# Shaping a nanobody against an RNA recognition motif

The target is an RNA recognition motif, with this sequence: MQENNKLYVGNLPYTIDDDALANLFAGIEGVEVAEAKVIIDKFSGRSKGFGFVTVANDEMAQVAITAMNGKEVEGREIVVNIAKPMTNRDDRRPSGGGRQNYGRTYR

The binder is a nanobody (VHH), which starts as: QVQLVESGGGLVQAGGSLRLSCAASGITVSDSTMAWYRQDPGKQRALVARIFLDGRTKYDDSVKGRFTISRDNAKNTVHLQMNSLKPEDTAVYYCNAIDYDRLRDYWGQGTQVTVSS

The two are predicted to dock like this:
């Protein structure tokens, strides 16, 4: 079973950088941070307002979610949840292996 | 505007004591996770002690039993009591505050501690 220890963190203030994001989560009792990255728009260099935090294990990820998810910061709710790996991207192609949901072809 | 001002550093003989203070303005110490970090030349800052929102503490192994972090909520100040000082405790010490209401952390300017043998 793969450990779910990478967190998506959304709706962040645009002033947060990687180090501040790491520190925010390290300041939660019971959480050990391995890595934190704020996603940056490479063209503008500006934060996109979200990032990822990797913690030591899935138990610590749940502690972090409980402490931080839904927290209201300056009129907005931050989002913290398990980052989902990309799966089934091939299912998003338009025809889906020759089958499509428009009824004339597959009614 | 948030400001953290460290004081209490200086020169002390090995075996001696110092008490560092971090006076905060613009944030409330009792509502913040507070920490002391140290920085050696050419190295990244390293955690020395942290006091969490619920009052529990964490220490680097090298300082356990010798250093104590505490809050003084009436003065909006965090302290680091440094006992049984050793030459290897020589570093610049920084106060750090995590403000969960603003979702930011803040740093002081640092205070030098020098322990002579």
């Amino acid at each position: 079973m793969q450990e779910n220890n990478k967190l998506y963190v959304g709706n962040l203030p645009y002033t947060i950088d990687d180090d501040a994001l790491a520190n925010l989560f390290a300041g939660i009792e019971g959480v050990e941070v391995a890595e934190a990255k704020v996603i940056i728009d490479k063209f503008s260099g500006r934060s996109k307002g979200f990032g990822f935090v990797t913690v030591a294990n899935d138990e610590m990820a749940q502690v972090a979610i409980t402490a931080m998810n839904g927290k209201e910061v300056e009129g907005r709710e931050i989002v913290v949840n398990i980052a989902k790996p990309m799966t089934n991207r091939d299912d998003r192609r338009p025809s889906g292996g020759g089958r499509q949901n428009y009824g004339r072809t597959y009614r | 505007q948030v400001q953290l001002v460290e004081s209490g550093g200086g020169l002390v003989q090995a075996g001696g004591s110092l008490r560092l203070s971090c006076a905060a303005s613009g944030i409330t110490v009792s509502d913040s996770t507070m920490a002391w970090y140290r920085q050696d030349p050419g190295k990244q800052r390293a955690l020395v002690a942290r006091i969490f929102l619920d009052g529990r503490t964490k220490y680097d192994d090298s300082v356990k039993g010798r250093f104590t972090i505490s809050r003084d909520n009436a003065k909006n100040t965090v302290h680091l009591q440094m006992n049984s000082l050793k030459p290897e405790d020589t570093a610049v010490y920084y106060c750090n505050a995590i403000d969960y209401d603003r979702l930011r952390d803040y740093w002081g300017q640092g205070t030098q501690v020098t322990v002579s043998s």

Residues are numbered sequentially along each chain, not by an antibody scheme. The site on the target combines helical residues (Ala20, Asn23, Leu24, Ala26, Gly27, Met68), strand residues (Lys71, Glu72, Val73, Ile78) and loop residues (Leu12, Pro13, Ile16, Ile28, Glu29, Glu32, Glu74). At the start, the nanobody's CDR1 and CDR2 meet the target between Gly27 and Glu29, its CDR3 covers a largely nonpolar patch around Leu24, and its framework Tyr37 hydrogen-bonds to the target's Asn23.

All structures and binding effects here, however plausible, are computed predictions rather than measurements. Every mutation is in the nanobody, and each mutant is built on and compared with the best design so far, the current lead.

## 1. Position 54

Serine in place of Asp54, in CDR2, is predicted to strengthen binding greatly. The aspartate has no steady contact with the target, whereas the serine hydrogen-bonds to the target's Glu29. Two nearby carboxylates repel, so the mutation probably removes an unfavorable charge while supplying a hydrogen-bond donor. This mutant becomes the current lead.

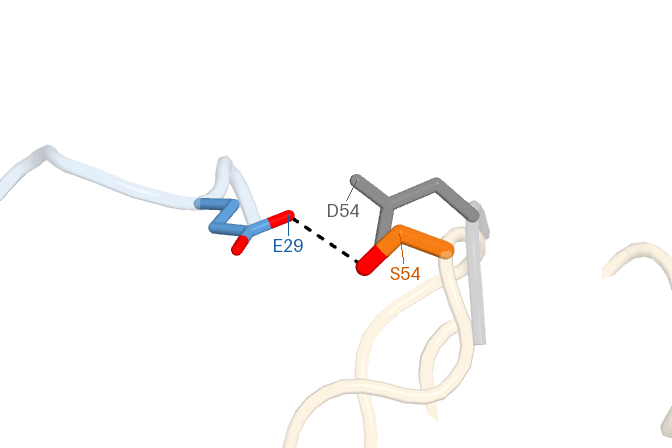
Serine in place of Asp54 beside the target's Glu29, with the old side chain gray, the new one orange and target residues blue. Dashes in these pictures mark polar contacts in a single prediction; the text counts only contacts that most of the models share.

## 2. Position 52

Tyrosine in place of Phe52, also in CDR2, is expected to reduce affinity sharply. The phenylalanine lies against the target's Gly27, Ile28 and Glu29. With tyrosine, the nanobody adopts a different pose, and the ring meets the target's Ala34, Glu35 and Thr54 instead. The original seat may have no room or partner for an added hydroxyl. Phe52 stays.

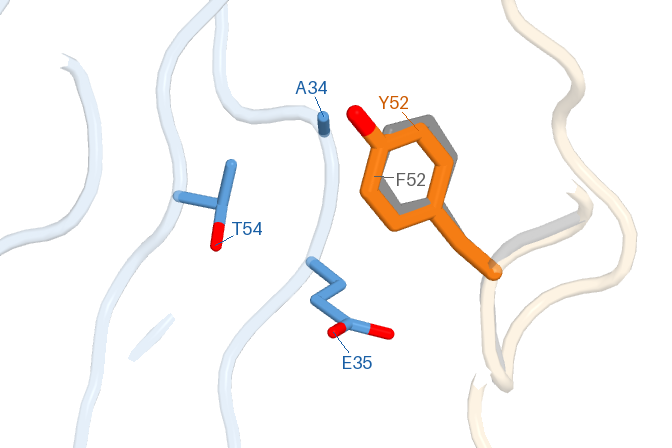
Tyrosine in place of Phe52 near the target's Ala34, Glu35 and Thr54, with the old binder laid onto the new pose.

## 3. Position 104

With tyrosine in place of Arg104, in CDR3, the complex is predicted to be strongly destabilized. The arginine only grazes the target's Leu24, yet the mutant has no reliable pose. So slight a contact does not explain the loss, and the lead keeps its arginine.

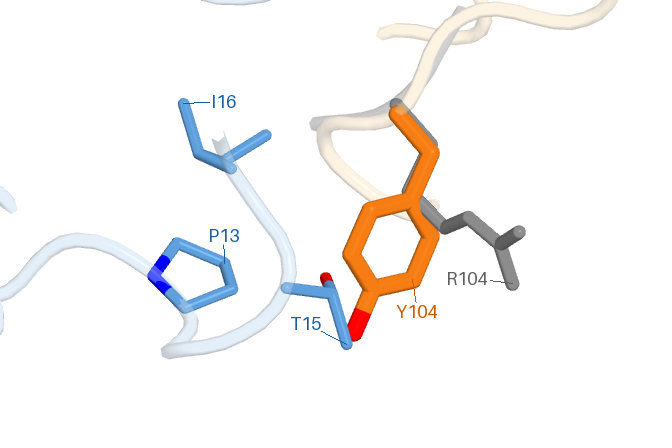
Tyrosine in place of Arg104, overlaid on the earlier pose near the target's Pro13, Thr15 and Ile16.

## 4. Position 104

Asparagine in place of Arg104 is predicted to be highly deleterious and is set aside. Again, a glancing contact with the target's Leu24 gives way to an uncertain pose. Since a large aromatic and a small polar residue fare alike, arginine may contribute positive charge near an acidic target, or help shape CDR3.

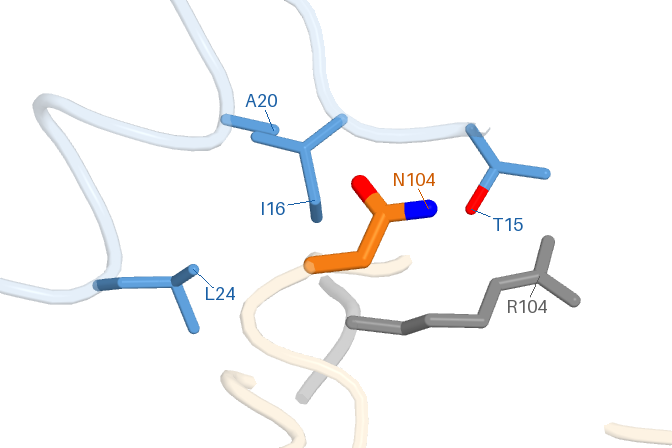
Asparagine in place of Arg104, overlaid on the earlier pose near the target's Thr15, Ile16, Ala20 and Leu24.

## 5. Positions 52, 96 and 103

Aspartate in place of Phe52, arginine in place of Asn96 and valine in place of Leu103 are together predicted to weaken binding severely. No dependable pose emerges. In the lead, Phe52 covers the target's Gly27 to Glu29, while in CDR3 Asn96 brushes the target's Asn23 and Leu103 nestles among its Pro13, Leu24, Val73 and Ile78. Aspartate could repel Glu29 and valine could underfill the nonpolar patch, but the effects cannot be separated. None is kept.

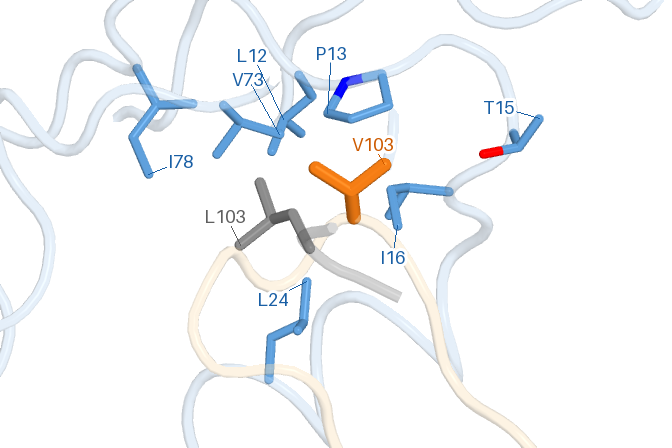
Valine in place of Leu103, overlaid on the earlier pose among target residues including Pro13, Leu24, Val73 and Ile78.

## 6. Position 50

Lysine in place of Arg50, in CDR2, is expected to reduce affinity. Arginine rests on the target's Ala26 and Gly27. Lysine trades that packing for a hydrogen bond to the Ala26 backbone, and the nanobody's Asn96 gains one to the target's Asn23. With the charge unchanged, the broad, flat guanidinium group seems to be worth more than the new bonds. Arg50 remains.

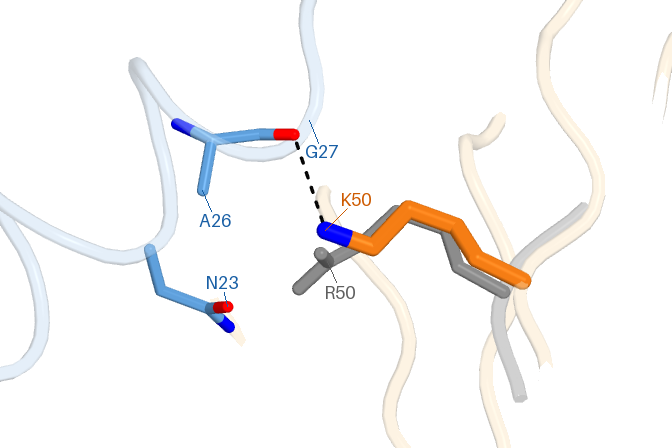
Lysine in place of Arg50 beside the target's Asn23, Ala26 and Gly27.

## 7. Position 105

Threonine in place of Asp105, in CDR3, is predicted to be roughly neutral. Aspartate touches the target's Ala20 and hydrogen-bonds to its Asn23, whereas threonine packs against Asn23 and Leu24. Elsewhere, the nanobody's Asn96 bonds to that Asn23, Tyr100 settles against the target's Gly27, and Arg104 forms a salt bridge with the target's Glu74. Gains and losses apparently cancel, and the current lead stands.

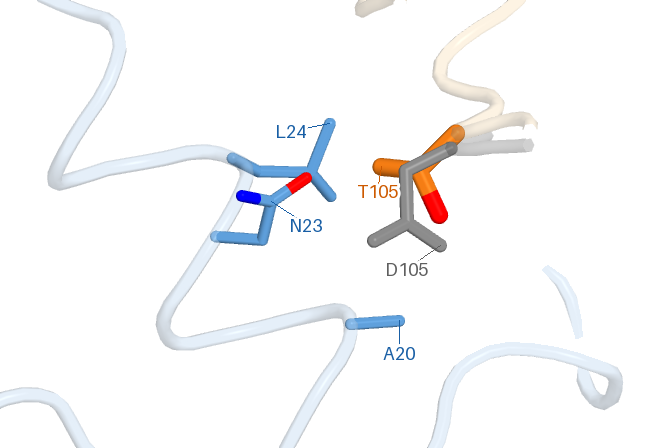
Threonine in place of Asp105 beside the target's Ala20, Asn23 and Leu24.

## 8. Positions 33, 50 and 52

Combining glutamine in place of Thr33, tyrosine in place of Arg50 and asparagine in place of Phe52 is predicted to destabilize the complex greatly. All three original residues touch the target's Gly27, and Thr33, in CDR1, also hydrogen-bonds to its backbone. The mutant cannot be placed with confidence. Glycine lets a partner approach closely, so reshaping three of its neighbors may spoil a snug fit, though no one mutation can be singled out. All are dropped.

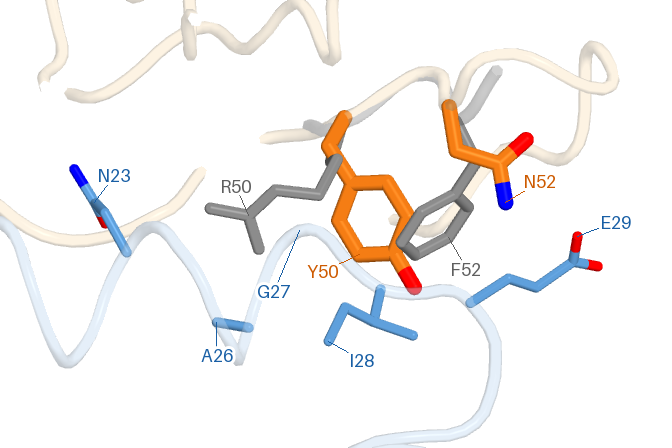
Tyrosine in place of Arg50 and asparagine in place of Phe52, overlaid on the earlier pose near the target's Asn23 and Ala26 to Glu29.

## 9. Position 52

Asparagine in place of Phe52, now alone, is predicted to weaken binding drastically. The ring's contacts with the target's Gly27, Ile28 and Glu29 give way to no convincing pose. A small polar amide probably cannot replace that broad nonpolar face. This mutation could account for the previous outcome by itself, though that does not clear its two companions. The lead is unchanged.

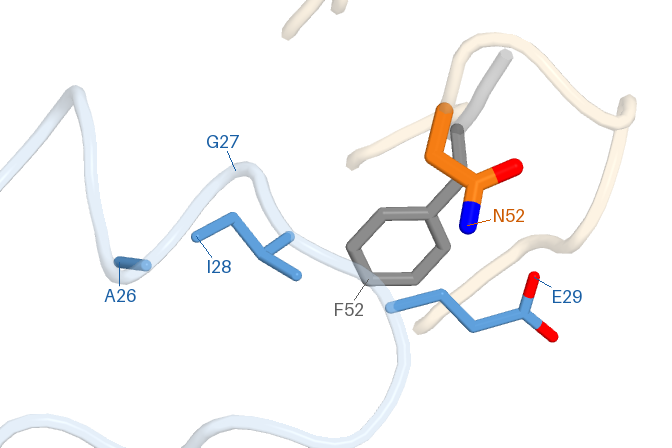
Asparagine in place of Phe52, overlaid on the earlier pose near the target's Ala26, Gly27, Ile28 and Glu29.

## 10. Positions 54, 96 and 101

A mutant with histidine in place of Ser54, arginine in place of Asn96 and tyrosine in place of Asp101 is expected to have much lower affinity. In the lead, Ser54 bonds to the target's Glu29, while the CDR3 residues Asn96 and Asp101 only skim its Asn23 and Val73, respectively. The mutant has no trustworthy pose and is discarded. Every replacement is bulkier, so crowding is possible, but its source is unresolved.

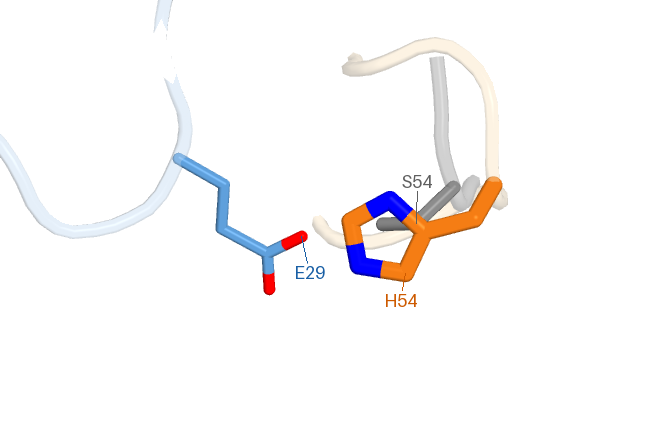
Histidine in place of Ser54, overlaid on the earlier pose near the target's Glu29.

## 11. Position 56

Tyrosine in place of Arg56, in CDR2, is predicted to be strongly deleterious. Arginine both lies against the target's Glu29 and forms a salt bridge with it, while tyrosine keeps only the packing. The likely cost is that the carboxylate loses a polar partner and gets no hydrogen bond in return. Arg56 is retained.

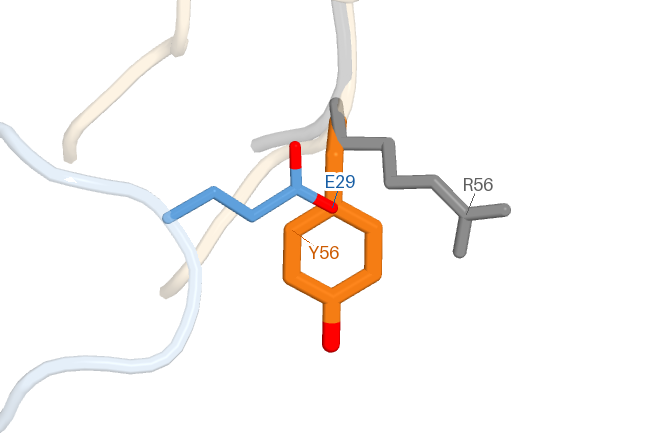
Tyrosine in place of Arg56 beside the target's Glu29.

## 12. Position 100

Threonine in place of Tyr100, in CDR3, is expected to reduce affinity greatly. Tyrosine packs against the target's Leu24 and Met68 and hydrogen-bonds to the backbone of its Leu24 and Gly27. Threonine merely grazes the target's Lys71, and the nanobody's Asp105 also loses contact with the target's Ala20. Threonine has a hydroxyl too, but presumably lacks the reach to use it here. Tyr100 stays.

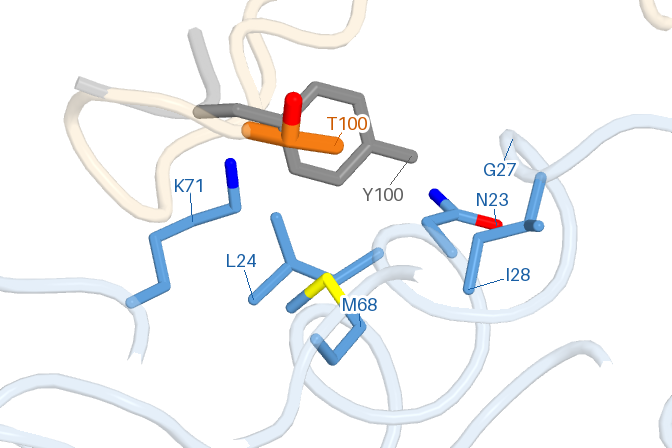
Threonine in place of Tyr100 near target residues including Leu24, Gly27, Met68 and Lys71.

## 13. Positions 33, 58 and 103

Histidine in place of Thr33, arginine in place of Lys58 and lysine in place of Leu103 are jointly predicted to destabilize the complex severely. In the lead, Thr33 sits on the target's Gly27, Lys58 of CDR2 brushes its Glu32, and Leu103 fills the patch formed by its Pro13, Leu24, Val73 and Ile78. The mutant yields no credible pose and is dropped. Burying lysine's charge could be costly, as could histidine's bulk, but neither is tested alone.

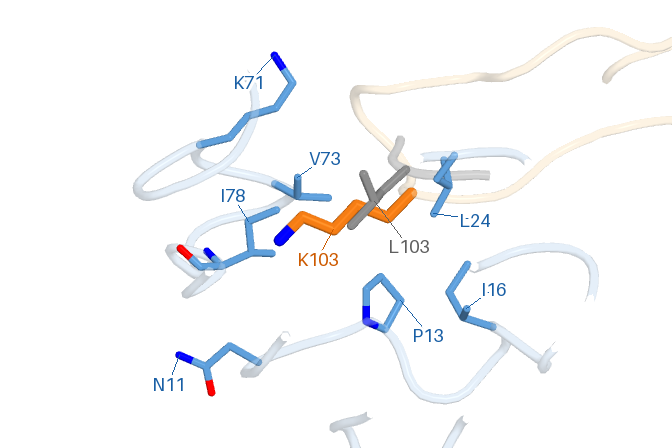
Lysine in place of Leu103, overlaid on the earlier pose among target residues including Pro13, Leu24, Val73 and Ile78.

## 14. Position 33

With tyrosine in place of Thr33, binding is predicted to weaken greatly. Threonine fits against the target's Gly27 and bonds to its backbone, whereas the mutant has no well-defined pose. A large ring probably does not fit where the two proteins come so close. The current lead holds.

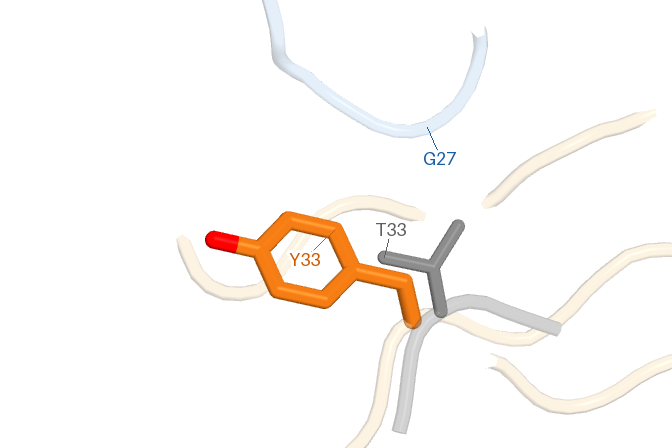
Tyrosine in place of Thr33 near the target's Gly27.

## 15. Position 100

Valine in place of Tyr100 is predicted to be highly deleterious. It packs against the target's Met68 and Lys71, but loses tyrosine's contact with the target's Leu24 and the backbone hydrogen bonds to Leu24 and Gly27. A short nonpolar side chain seems unable to do the same job, and it is not adopted.

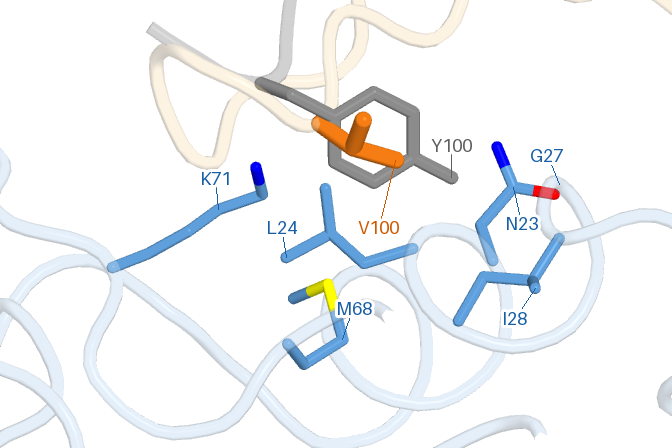
Valine in place of Tyr100 near target residues including Leu24, Gly27, Met68 and Lys71.

## 16. Position 100

Methionine in place of Tyr100 is expected to reduce affinity steeply. Of tyrosine's contacts, only that with the target's Met68 survives, and the nanobody's Leu103 slips off the target's Pro13. Greater length is apparently not enough. Taken together, the three replacements suggest that this position needs a ring that packs while holding a hydroxyl against the target's backbone. The lead keeps Tyr100.

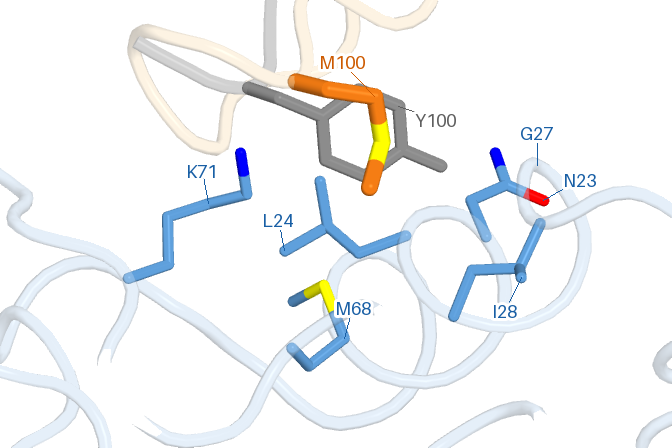
Methionine in place of Tyr100 near target residues including Leu24, Gly27, Met68 and Lys71.

## 17. Position 98

Leucine in place of Ile98, in CDR3, is predicted to stabilize the complex. Both isomers pack against the target's Asn23 and Leu24, so the contacts alone do not explain the gain. Leucine branches one carbon farther from the backbone, which may suit the helix surface better. This mutant, with Ser54 and Leu98, becomes the current lead.

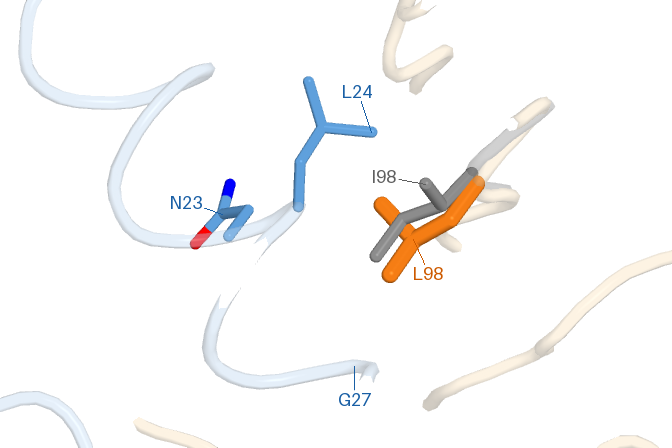
Leucine in place of Ile98 beside the target's Asn23, Leu24 and Gly27.

## 18. Positions 33, 56 and 105

Valine in place of Thr33, histidine in place of Arg56 and glutamate in place of Asp105 are together expected to enhance affinity. Valine only skims the target's Gly27, where threonine packed. Histidine stays against the target's Glu29, exchanging the salt bridge for a hydrogen bond. The longer glutamate keeps aspartate's contact with the target's Ala20 and bond to its Asn23, and adds packing on Asn23.

Meanwhile, the nanobody's Arg104 gains a salt bridge with the target's Glu74, and Tyr100 loses its bond to the target's Gly27 backbone. No single mutation can take the credit, and all three pass into the current lead.

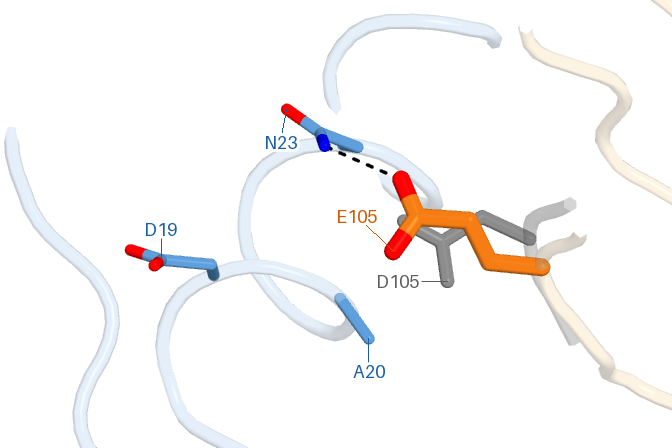
Glutamate in place of Asp105 beside the target's Asp19, Ala20 and Asn23.

## 19. Position 52

Lysine in place of Phe52 is predicted to weaken binding markedly. It still touches the target's Gly27 and Glu29, but misses Ile28 and forms no salt bridge. Although the nanobody's Val33 moves onto the target's Gly27, Arg50 loses its hold on Ala26 and Gly27, and the bridge from Arg104 to the target's Glu74 disappears. A flexible chain seems a poor substitute for a flat nonpolar ring, even beside an acid. Phe52 is kept.

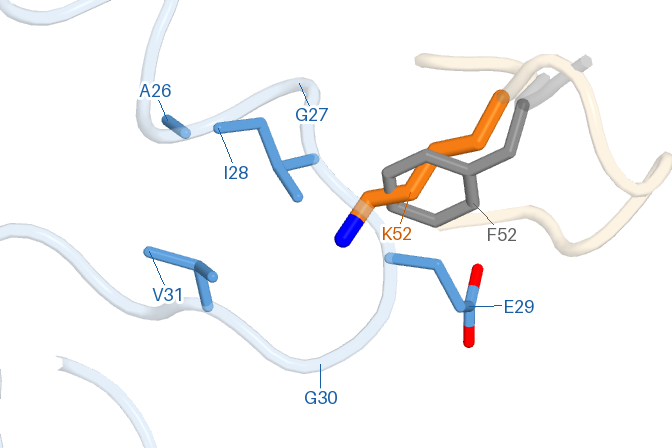
Lysine in place of Phe52 near the target's residues Ala26 to Val31.

## The final design

The best design overall is mutant 18, which carries Val33, Ser54, His56, Leu98 and Glu105. It has a confidently modelled interface and is predicted to bind far more strongly than the starting nanobody.

Its sequence is: QVQLVESGGGLVQAGGSLRLSCAASGITVSDSVMAWYRQDPGKQRALVARIFLSGHTKYDDSVKGRFTISRDNAKNTVHLQMNSLKPEDTAVYYCNALDYDRLREYWGQGTQVTVSS

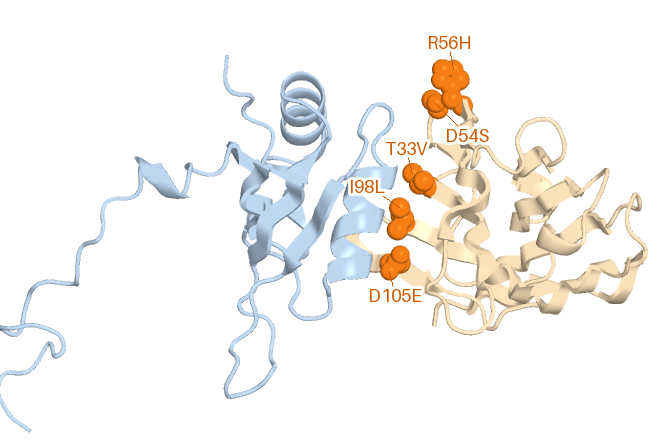
The whole final complex, with the target pale blue, the binder pale orange and side chains that differ from the start shown as orange spheres.

## What this target wants from a binder

Around the target's Leu24, the predictions favor well-fitted nonpolar side chains in CDR3. Leucine suits position 98, and Tyr100 packs against the target's Leu24, Gly27 and Met68 while bonding to the Leu24 backbone. Leu103 covers the target's Pro13, Leu24, Val73 and Ile78, although it is never mutated alone.

Along the target's Ala26 to Glu29, they favor the flat groups of Arg50 and Phe52, with a compact residue such as threonine or valine at position 33. The target's Glu29 is best met by polar partners, here Ser54 and either histidine or arginine at 56. The target's Asn23 takes hydrogen bonds from Tyr37 and Glu105, though position 105 tolerates threonine. Arginine is preferred at 104, where it can reach the target's Glu74.

The predictions argue against aspartate at 54, bulk at 33, lysine at 50, tyrosine at 56, and every tested replacement for Phe52, Tyr100 or Arg104.